The starting design is a nanobody that rests its CDR2 and CDR3 loops against thymidylate synthase from Bacteroidota, on a patch made of loops and nearby helix and strand. Every structure and outcome here comes from computation, and none has been measured in the laboratory.

Target sequence: MNTRPLLLEEENLSYAWRRALESTLNNSPHEITPLIVTLTKFEECSNVREILDSHLQSNRLASIQTVSETIFPNSLYQFLGQNRSELYKEYVKNLPRIKKIDSSNRNGTYFERLIAFDGKDKKINQLEIIISSLKNKNIKRRSKLQASIFDPQKDHTNRPFQGFPCLQHITFFQSTNGGLVMNSFYAVQYLYRRAYGNWLGLINLGKFVANELQIEFERFNCYVGVEHLDHLTKVEAQDLLAKLYN

Starting nanobody: DVQLVESGGGLVQPGGSLRLSCAASGFTLSSYSMGWFRQAPGKEREFIGAISSRSGNTFYAVSVKGRFTISRDNSKNTLYLQMNSLRPEDTAVYYCAATRGGRLIEEEDYQYWGQGTLVTVSS

Computed backbone of the complex, before any changes:
């Protein structure tokens, strides 16, 4: 069958990823256009995650953890005792090392764009604007609750390959139940190499914002314009998929 | 029948530690965000801390942050409050509570409440 839109609603990130992999293999080309993923809980299946991470390691590719940390540096946040001011400071200090570890980060990281976006005269911490706005009950404009990663000044290039930034935009709102809802938007996402880590990183970002607001993280939504199998042949992906269902 | 039953209260010396338990029955603990509150004699009930159902985030009142730790054991359907470095001003009746709402520090949003357990910090 040709590619068709797909909506996945899951409570488990690992199962959402596995279903996306299965769906890409049923298409020609091996893509989903678009994929929409909704997670209402943020559980993982250790078997699925361990198999994928081992498979990535055998191909000398970045781990799920490494990919997730480019969106939200959860390990640093926990190490700093969940102090967001120190998180912003220490992350910016560590950027040169982060860019050396993974060459796909040479043009920046997603968290860098969120907290240190190049403005006219200064770096803009868009994430702090969102958190401060949600804390201020007098500010009711929901369209303020957004952050851009895509920067037209930097990211419109004629290069045949440019891996950053595929994540373009995020938005937040507080539902009528009082919990946080997060939306994210990808132009293209690489299912095998990046998607699991990307979704985990976004979940950790949502948990961070909800933690700083002292509210529940209620739901995560991700729109992906093109979800591409990436890296694997059909046979290799079928073999991986078989292992993931055992 | 939904029930929350606190236990583990008692007399402890200043600087000591105590662990409170909250056993849930009639519902699955992991489906609710859970909170701890306390009420000292002659005072209003105050928020101590909470653990969110979906994210697992924990939150603490300034007065207890760094000294108290909330955890849960879903297999035992039980919520815990570990209290360290206890002070005389921690003397209160401690309550656990459950909510399906997203506002975790608002006591009026909590649907189910335990009976409370007395903690006395005195030499």

Numbering runs sequentially along each chain, not by an antibody scheme. In CDR2, Ser52, Ser53 and Arg54 hydrogen-bond to target Glu216, Ser55 and Asn57 reach target Lys207, and Phe59 lies against target Asn211 and Gln214. In CDR3, Gly102 pairs its backbone with those of target Asn177 and Glu216, while Ile105 leans on target Gln214. Each candidate makes swaps in the current lead, the best nanobody so far.

Problem: Ser33 grazes target Glu216, and Gly101 grazes target Asn177. What does Ser33→Tyr + Gly101→His do?

Solution: It scores far below the starting design and has no reliable pose. There may be too little room for rings, though either swap could be responsible.

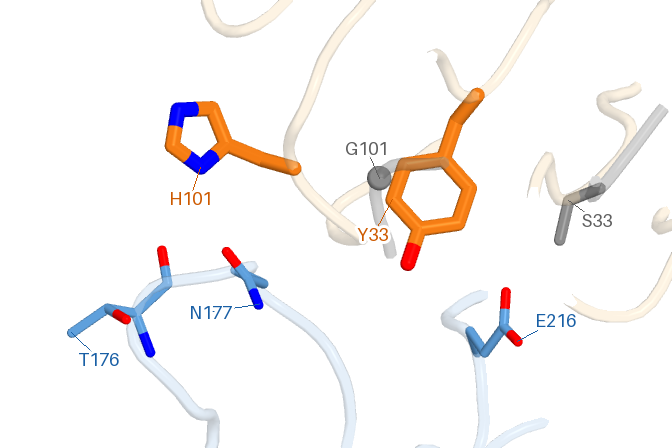
Ser33→Tyr + Gly101→His near target Asn177 and Glu216, with old side chains gray, new ones orange and target residues blue. Here and below, any dashes link polar atoms that lie close in one sampled model; some don't hold up in repeat predictions, and the text doesn't count them.

Problem: Ser53 bonds to target Glu216 through backbone and side chain, and Ile105 contacts target Gln214. How does Ser53→Arg + Ile105→Val fare?

Solution: Computed binding is about level, so the current lead stays. Arg53 keeps the backbone bond and Val105 still meets Gln214, suggesting that this serine's hydroxyl is dispensable.

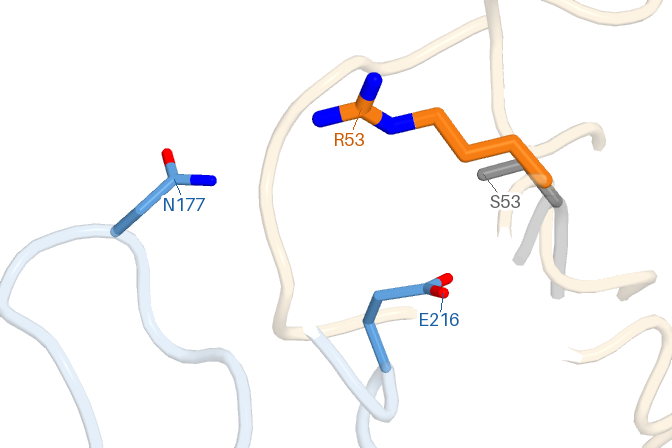
Ser53→Arg beside target Asn177 and Glu216.

Problem: Ser55 contacts target Lys207, Phe59 covers target Asn211 and Gln214, and Gly102 pairs with the target backbone. What follows from Ser55→Gly + Phe59→Asp + Gly102→Tyr?

Solution: The predicted loss is large, and the nanobody cannot be placed with confidence. Several contact points change together, so the blame cannot be divided.

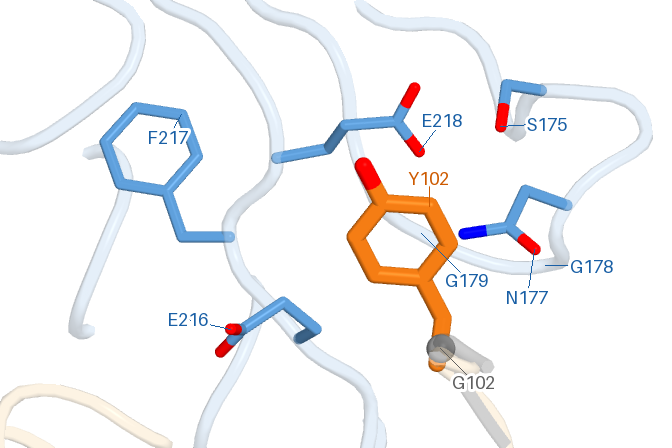
Gly102→Tyr on the current lead's pose, near target Asn177 and Glu216.

Problem: Ser52 and Ser53 bond to target Glu216, while Arg103 brushes target Asn177 and Gly178. What about Ser52→Asn + Ser53→Gly + Arg103→Tyr?

Solution: Computed binding goes down sharply, with no dependable pose. Asparagine and a flexible glycine might unsettle the loop around Glu216, but the tyrosine could also contribute.

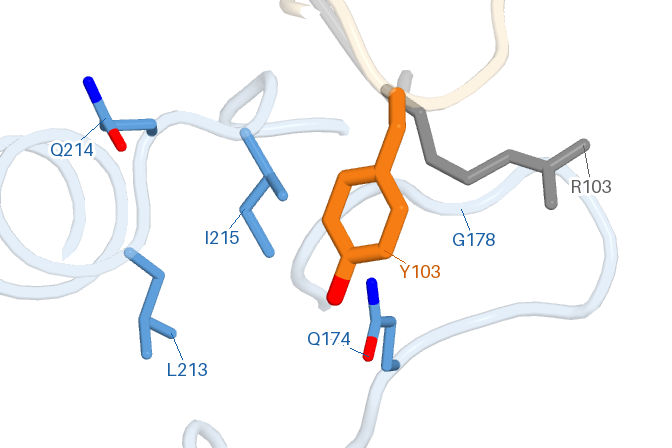
Arg103→Tyr on the current lead's pose, near target Gly178 and Gln214.

Problem: Ser52 and Gly102 both hydrogen-bond to target Glu216. How does Ser52→Asp + Gly102→Asp compare?

Solution: It is far inferior by the score, and its placement is uncertain. The new carboxylates plausibly repel Glu216, and any side chain at 102 may obstruct the backbone pairing.

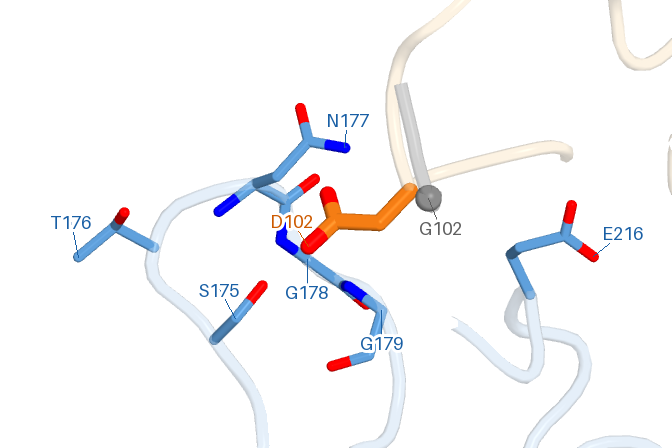
Gly102→Asp on the current lead's pose, near target Asn177 and Glu216.

Problem: Ser53 bonds to target Glu216, and the backbone of Arg100 to target Asn177. What comes of Ser53→Tyr + Arg100→Thr?

Solution: The pair is predicted to improve binding, and this candidate becomes the current lead. Both backbone bonds survive, Tyr53 rests against target Lys41, and Ser55 gains a hydrogen bond to Glu216, although Arg54 loses one to target Glu218. A ring along lysine's long chain may help, but neither swap is tested alone.

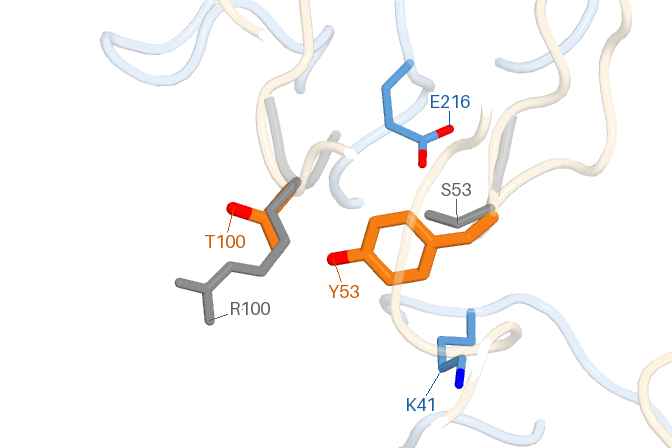
Ser53→Tyr + Arg100→Thr with target Lys41 and Glu216.

Problem: Ser52 offers its hydroxyl to target Glu216, and Ile105 leans on target Gln214. Where does Ser52→Ala + Ile105→Thr land?

Solution: It scores above the current lead and replaces it. Ala52 sits against Glu216, Thr105 only skims Gln214, and Arg54 gains contact with target Lys41. Perhaps Glu216 has enough other polar partners for a small methyl group to serve here.

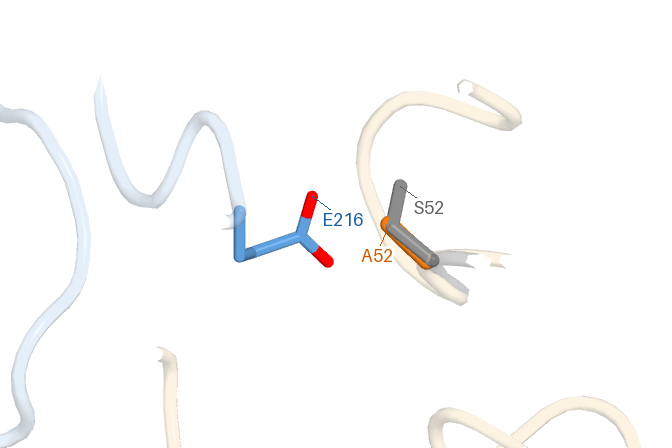
Ser52→Ala beside target Glu216.

Problem: Tyr53 touches target Lys41, Arg54 bonds to target Thr40 and Glu216, and Phe59 covers target Asn211 and Gln214. What does Tyr53→Asn + Arg54→Gly + Phe59→Asn bring?

Solution: It brings a large predicted loss and no trustworthy pose. Shrinking these big side chains probably removes much of the contact surface.

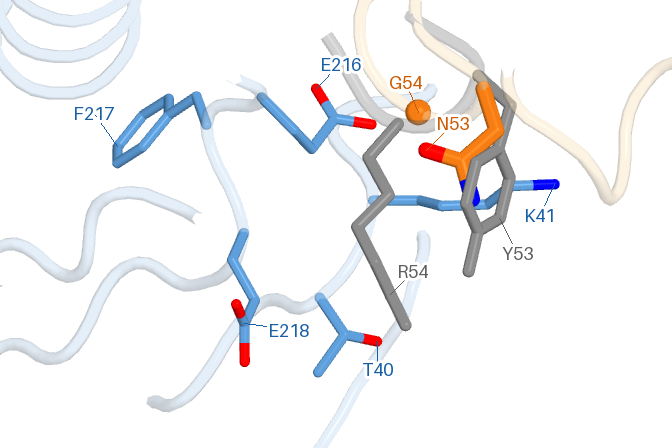
Tyr53→Asn + Arg54→Gly on the current lead's pose, near target Thr40, Lys41 and Glu218.

Problem: Tyr53 lies on target Lys41, and Phe59 on target Asn211 and Gln214. How does Tyr53→Lys + Phe59→Leu do?

Solution: It scores far below the current lead, with its position unresolved. Since positively charged arginine was tolerated at 53, suspicion leans toward the lost ring at 59, though this is not isolated.

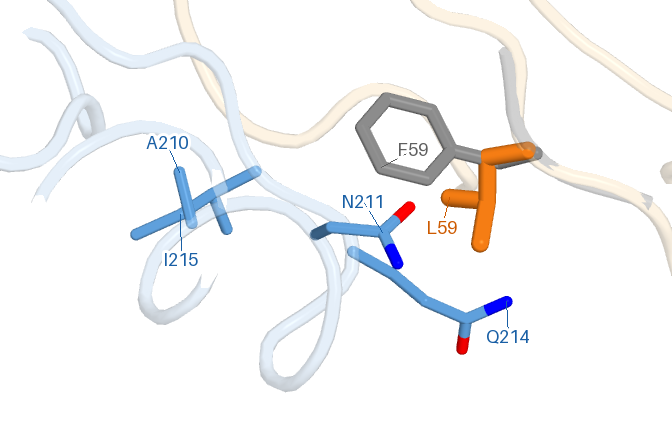
Phe59→Leu on the current lead's pose, near target Asn211 and Gln214.

Problem: Arg54 reaches target Thr40, Phe59 meets target Gln214, and Gly102 pairs with target Asn177 and Glu216. What happens with Arg54→Tyr + Phe59→Gln + Gly102→Ile?

Solution: Computed binding drops steeply, and no convincing complex emerges. Contacts in both CDR2 and CDR3 are probably disturbed.

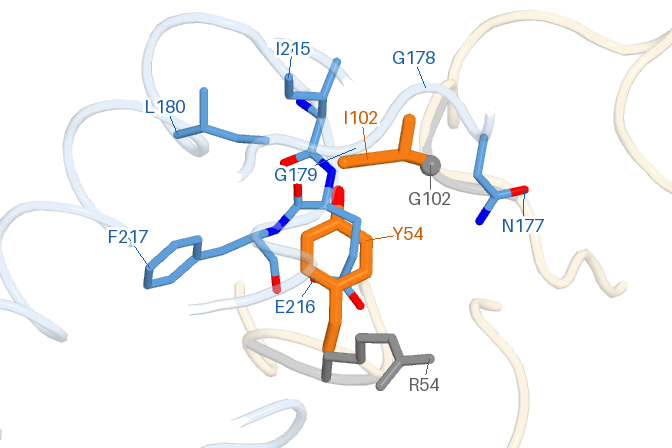
Arg54→Tyr + Gly102→Ile on the current lead's pose, near target Asn177 and Glu216.

Problem: Ser31 and Gln111 have no lasting contact with the target, and Thr58 just brushes its Asn211. What is the effect of Ser31→Asp + Thr58→Ile + Gln111→Asp?

Solution: The result is a predicted gain, and all three swaps carry forward. Asp31, in CDR1, forms a salt bridge with target Lys41, while neighbouring Ser30 loses its backbone bond to that lysine. Ile58 remains marginal and Asp111 makes no steady contact, so the charge pair is the likeliest explanation, though unproven.

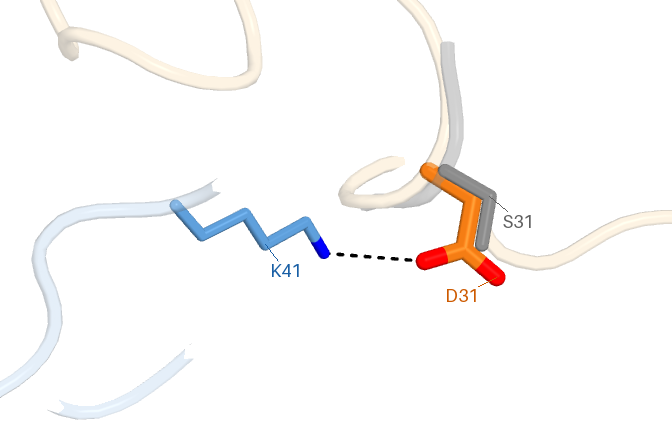
Ser31→Asp beside target Lys41.

Problem: Tyr53 contacts target Lys41 and Glu216, and Thr105 now rests on target Gln214. What does Tyr53→Thr + Thr105→Leu yield?

Solution: This candidate is superior by the score and becomes the current lead. Thr53 gives up Lys41 but keeps the backbone bond to Glu216, and Leu105 lies against Gln214. Arg54 regains target Phe42 and its bond to the target's Glu218 backbone, while Ser55 loses its bond to target Lys207. A better seated arginine or leucine's larger surface may account for the difference.

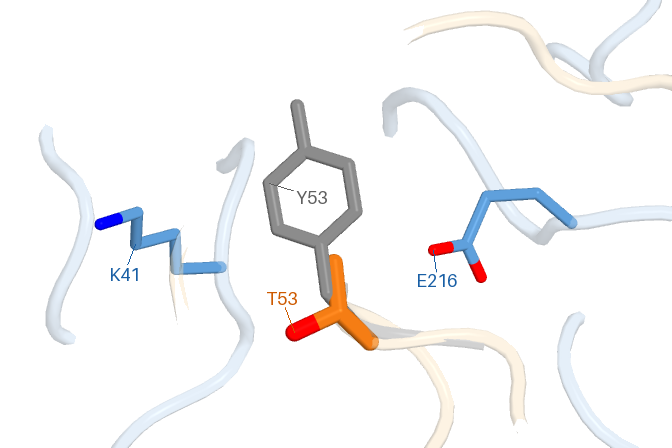
Tyr53→Thr with target Lys41 and Glu216.

Problem: Ser55 now bonds to target Glu216 through backbone and hydroxyl, and Gly102 pairs with target Asn177 and Glu216. What about Ser55→Thr + Gly102→Ile?

Solution: The swaps are predicted to impair binding severely, leaving no reliable pose. Threonine keeps a hydroxyl, so crowding at 102 seems the likelier cause.

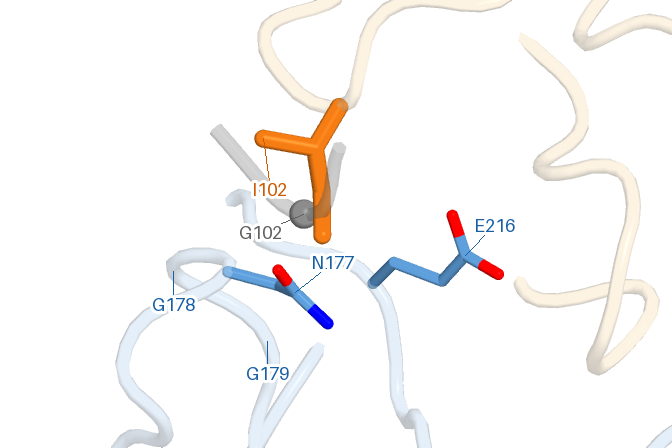
Gly102→Ile near target Asn177, Gly178 and Glu216.

Problem: Ser55 holds target Glu216, and Phe59 covers target Asn211 and Gln214. How does Ser55→Lys + Phe59→Glu fare?

Solution: It is far inferior by the score and finds no clear placement. Lysine could attract Glu216 but may be too long for this spot, and glutamate lacks phenylalanine's flat face.

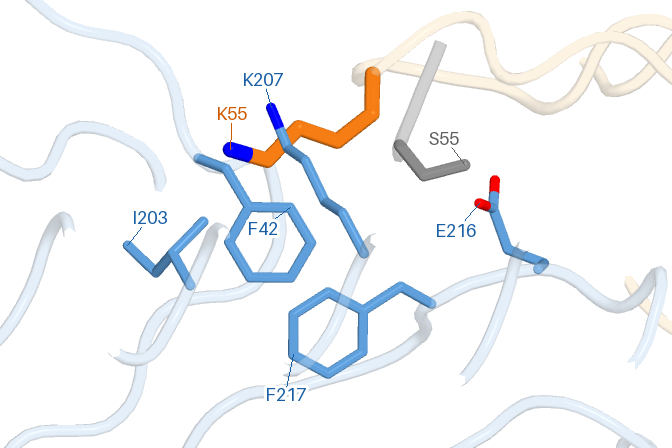
Ser55→Lys on the current lead's pose, near target Lys207 and Glu216.

Problem: Asp31 pairs with target Lys41, while Phe59 rests on target Asn211 and Gln214. What results from Asp31→Arg + Phe59→Gly?

Solution: Computed binding goes down a long way. Arg31 finds no steady partner, Gly59 hardly reaches the target, and Arg54 loses target Thr40 and Phe42. The nanobody's Phe47 picks up Gln214 and Ser55 returns to target Lys207, apparently too little to replace the salt bridge and the ring.

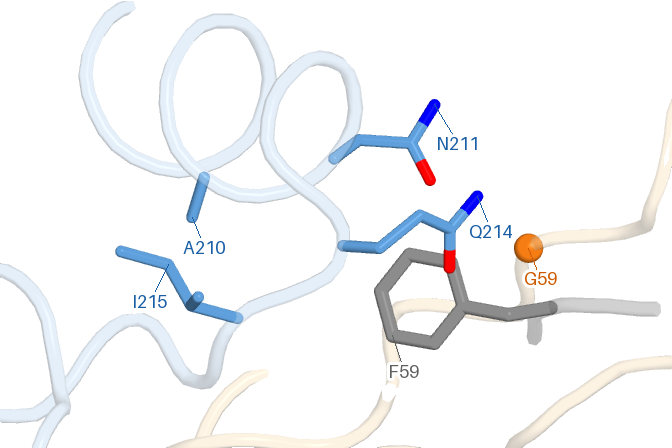
Phe59→Gly beside target Asn211 and Gln214.

Problem: Ser55 and Gly102 share target Glu216 as a hydrogen-bond partner. Where does Ser55→Glu + Gly102→Tyr land?

Solution: It scores far below the current lead, without a credible pose. Glu55 would put like charges together, and tyrosine probably forces the paired backbones apart.

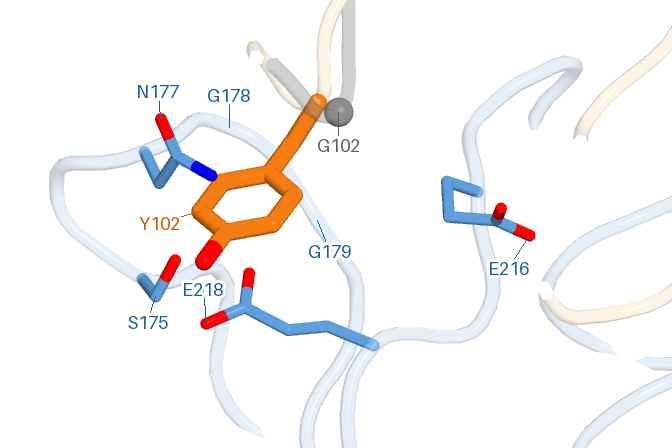
Gly102→Tyr on the current lead's pose, near target Asn177, Gly178 and Glu216.

Problem: The backbone of Thr53 bonds to target Glu216, and that of Gly102 to target Asn177 and Glu216. What does Thr53→Lys + Gly102→Trp do?

Solution: The predicted loss is large, and the arrangement is uncertain. Position 53 has accepted varied side chains, so tryptophan's bulk is the stronger suspect, although both candidates with Lys53 fare poorly.

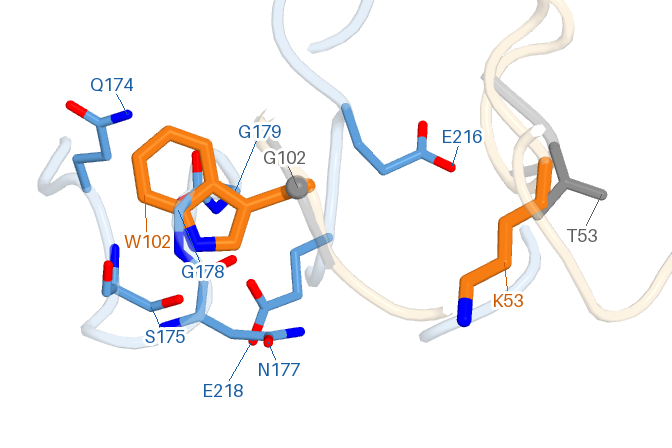
Thr53→Lys + Gly102→Trp on the current lead's pose, near target Asn177 and Glu216.

The best design overall carries Ser31→Asp + Ser52→Ala + Ser53→Thr + Thr58→Ile + Arg100→Thr + Ile105→Leu + Gln111→Asp. It scores far above the start, and its interface is predicted with confidence.

Final nanobody: DVQLVESGGGLVQPGGSLRLSCAASGFTLSDYSMGWFRQAPGKEREFIGAIATRSGNIFYAVSVKGRFTISRDNSKNTLYLQMNSLRPEDTAVYYCAATTGGRLLEEEDYDYWGQGTLVTVSS

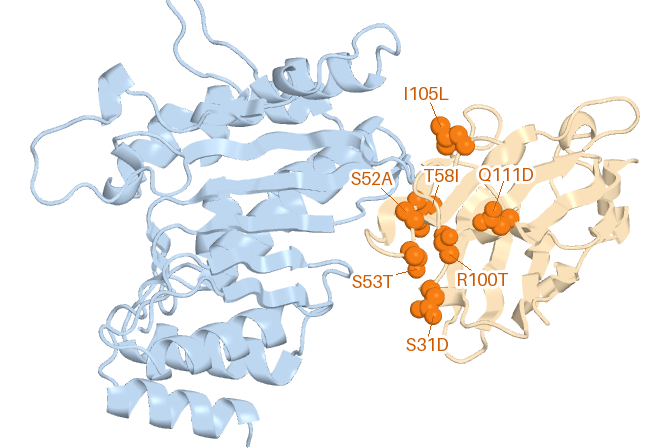
The final complex, with the target pale blue, the nanobody pale orange and side chains that differ from the start as orange spheres.

The predictions favor a binder that surrounds target Glu216 with hydrogen bonds, many from its backbone. The core appears to be Gly102 for close pairing with target Asn177 and Glu216, Ser55 for a small hydroxyl beside Glu216, Arg54 for reaching the backbone of target Thr40 and Glu218, and Phe59 for an aromatic face on target Asn211 and Gln214. Because swaps always come in groups, these individual roles are inferences.

Around that core, the predictions favor an acidic residue at 31 facing target Lys41, a small one at 52, and a side chain such as leucine at 105 against target Gln214. Positions 53 and 100 bond through their backbones and allow some variety. The changes to avoid are any side chain at 102, loss of the ring at 59, replacement of Arg54 or Ser55, rings at 33 and 101 together, and new negative charge beside target Glu216.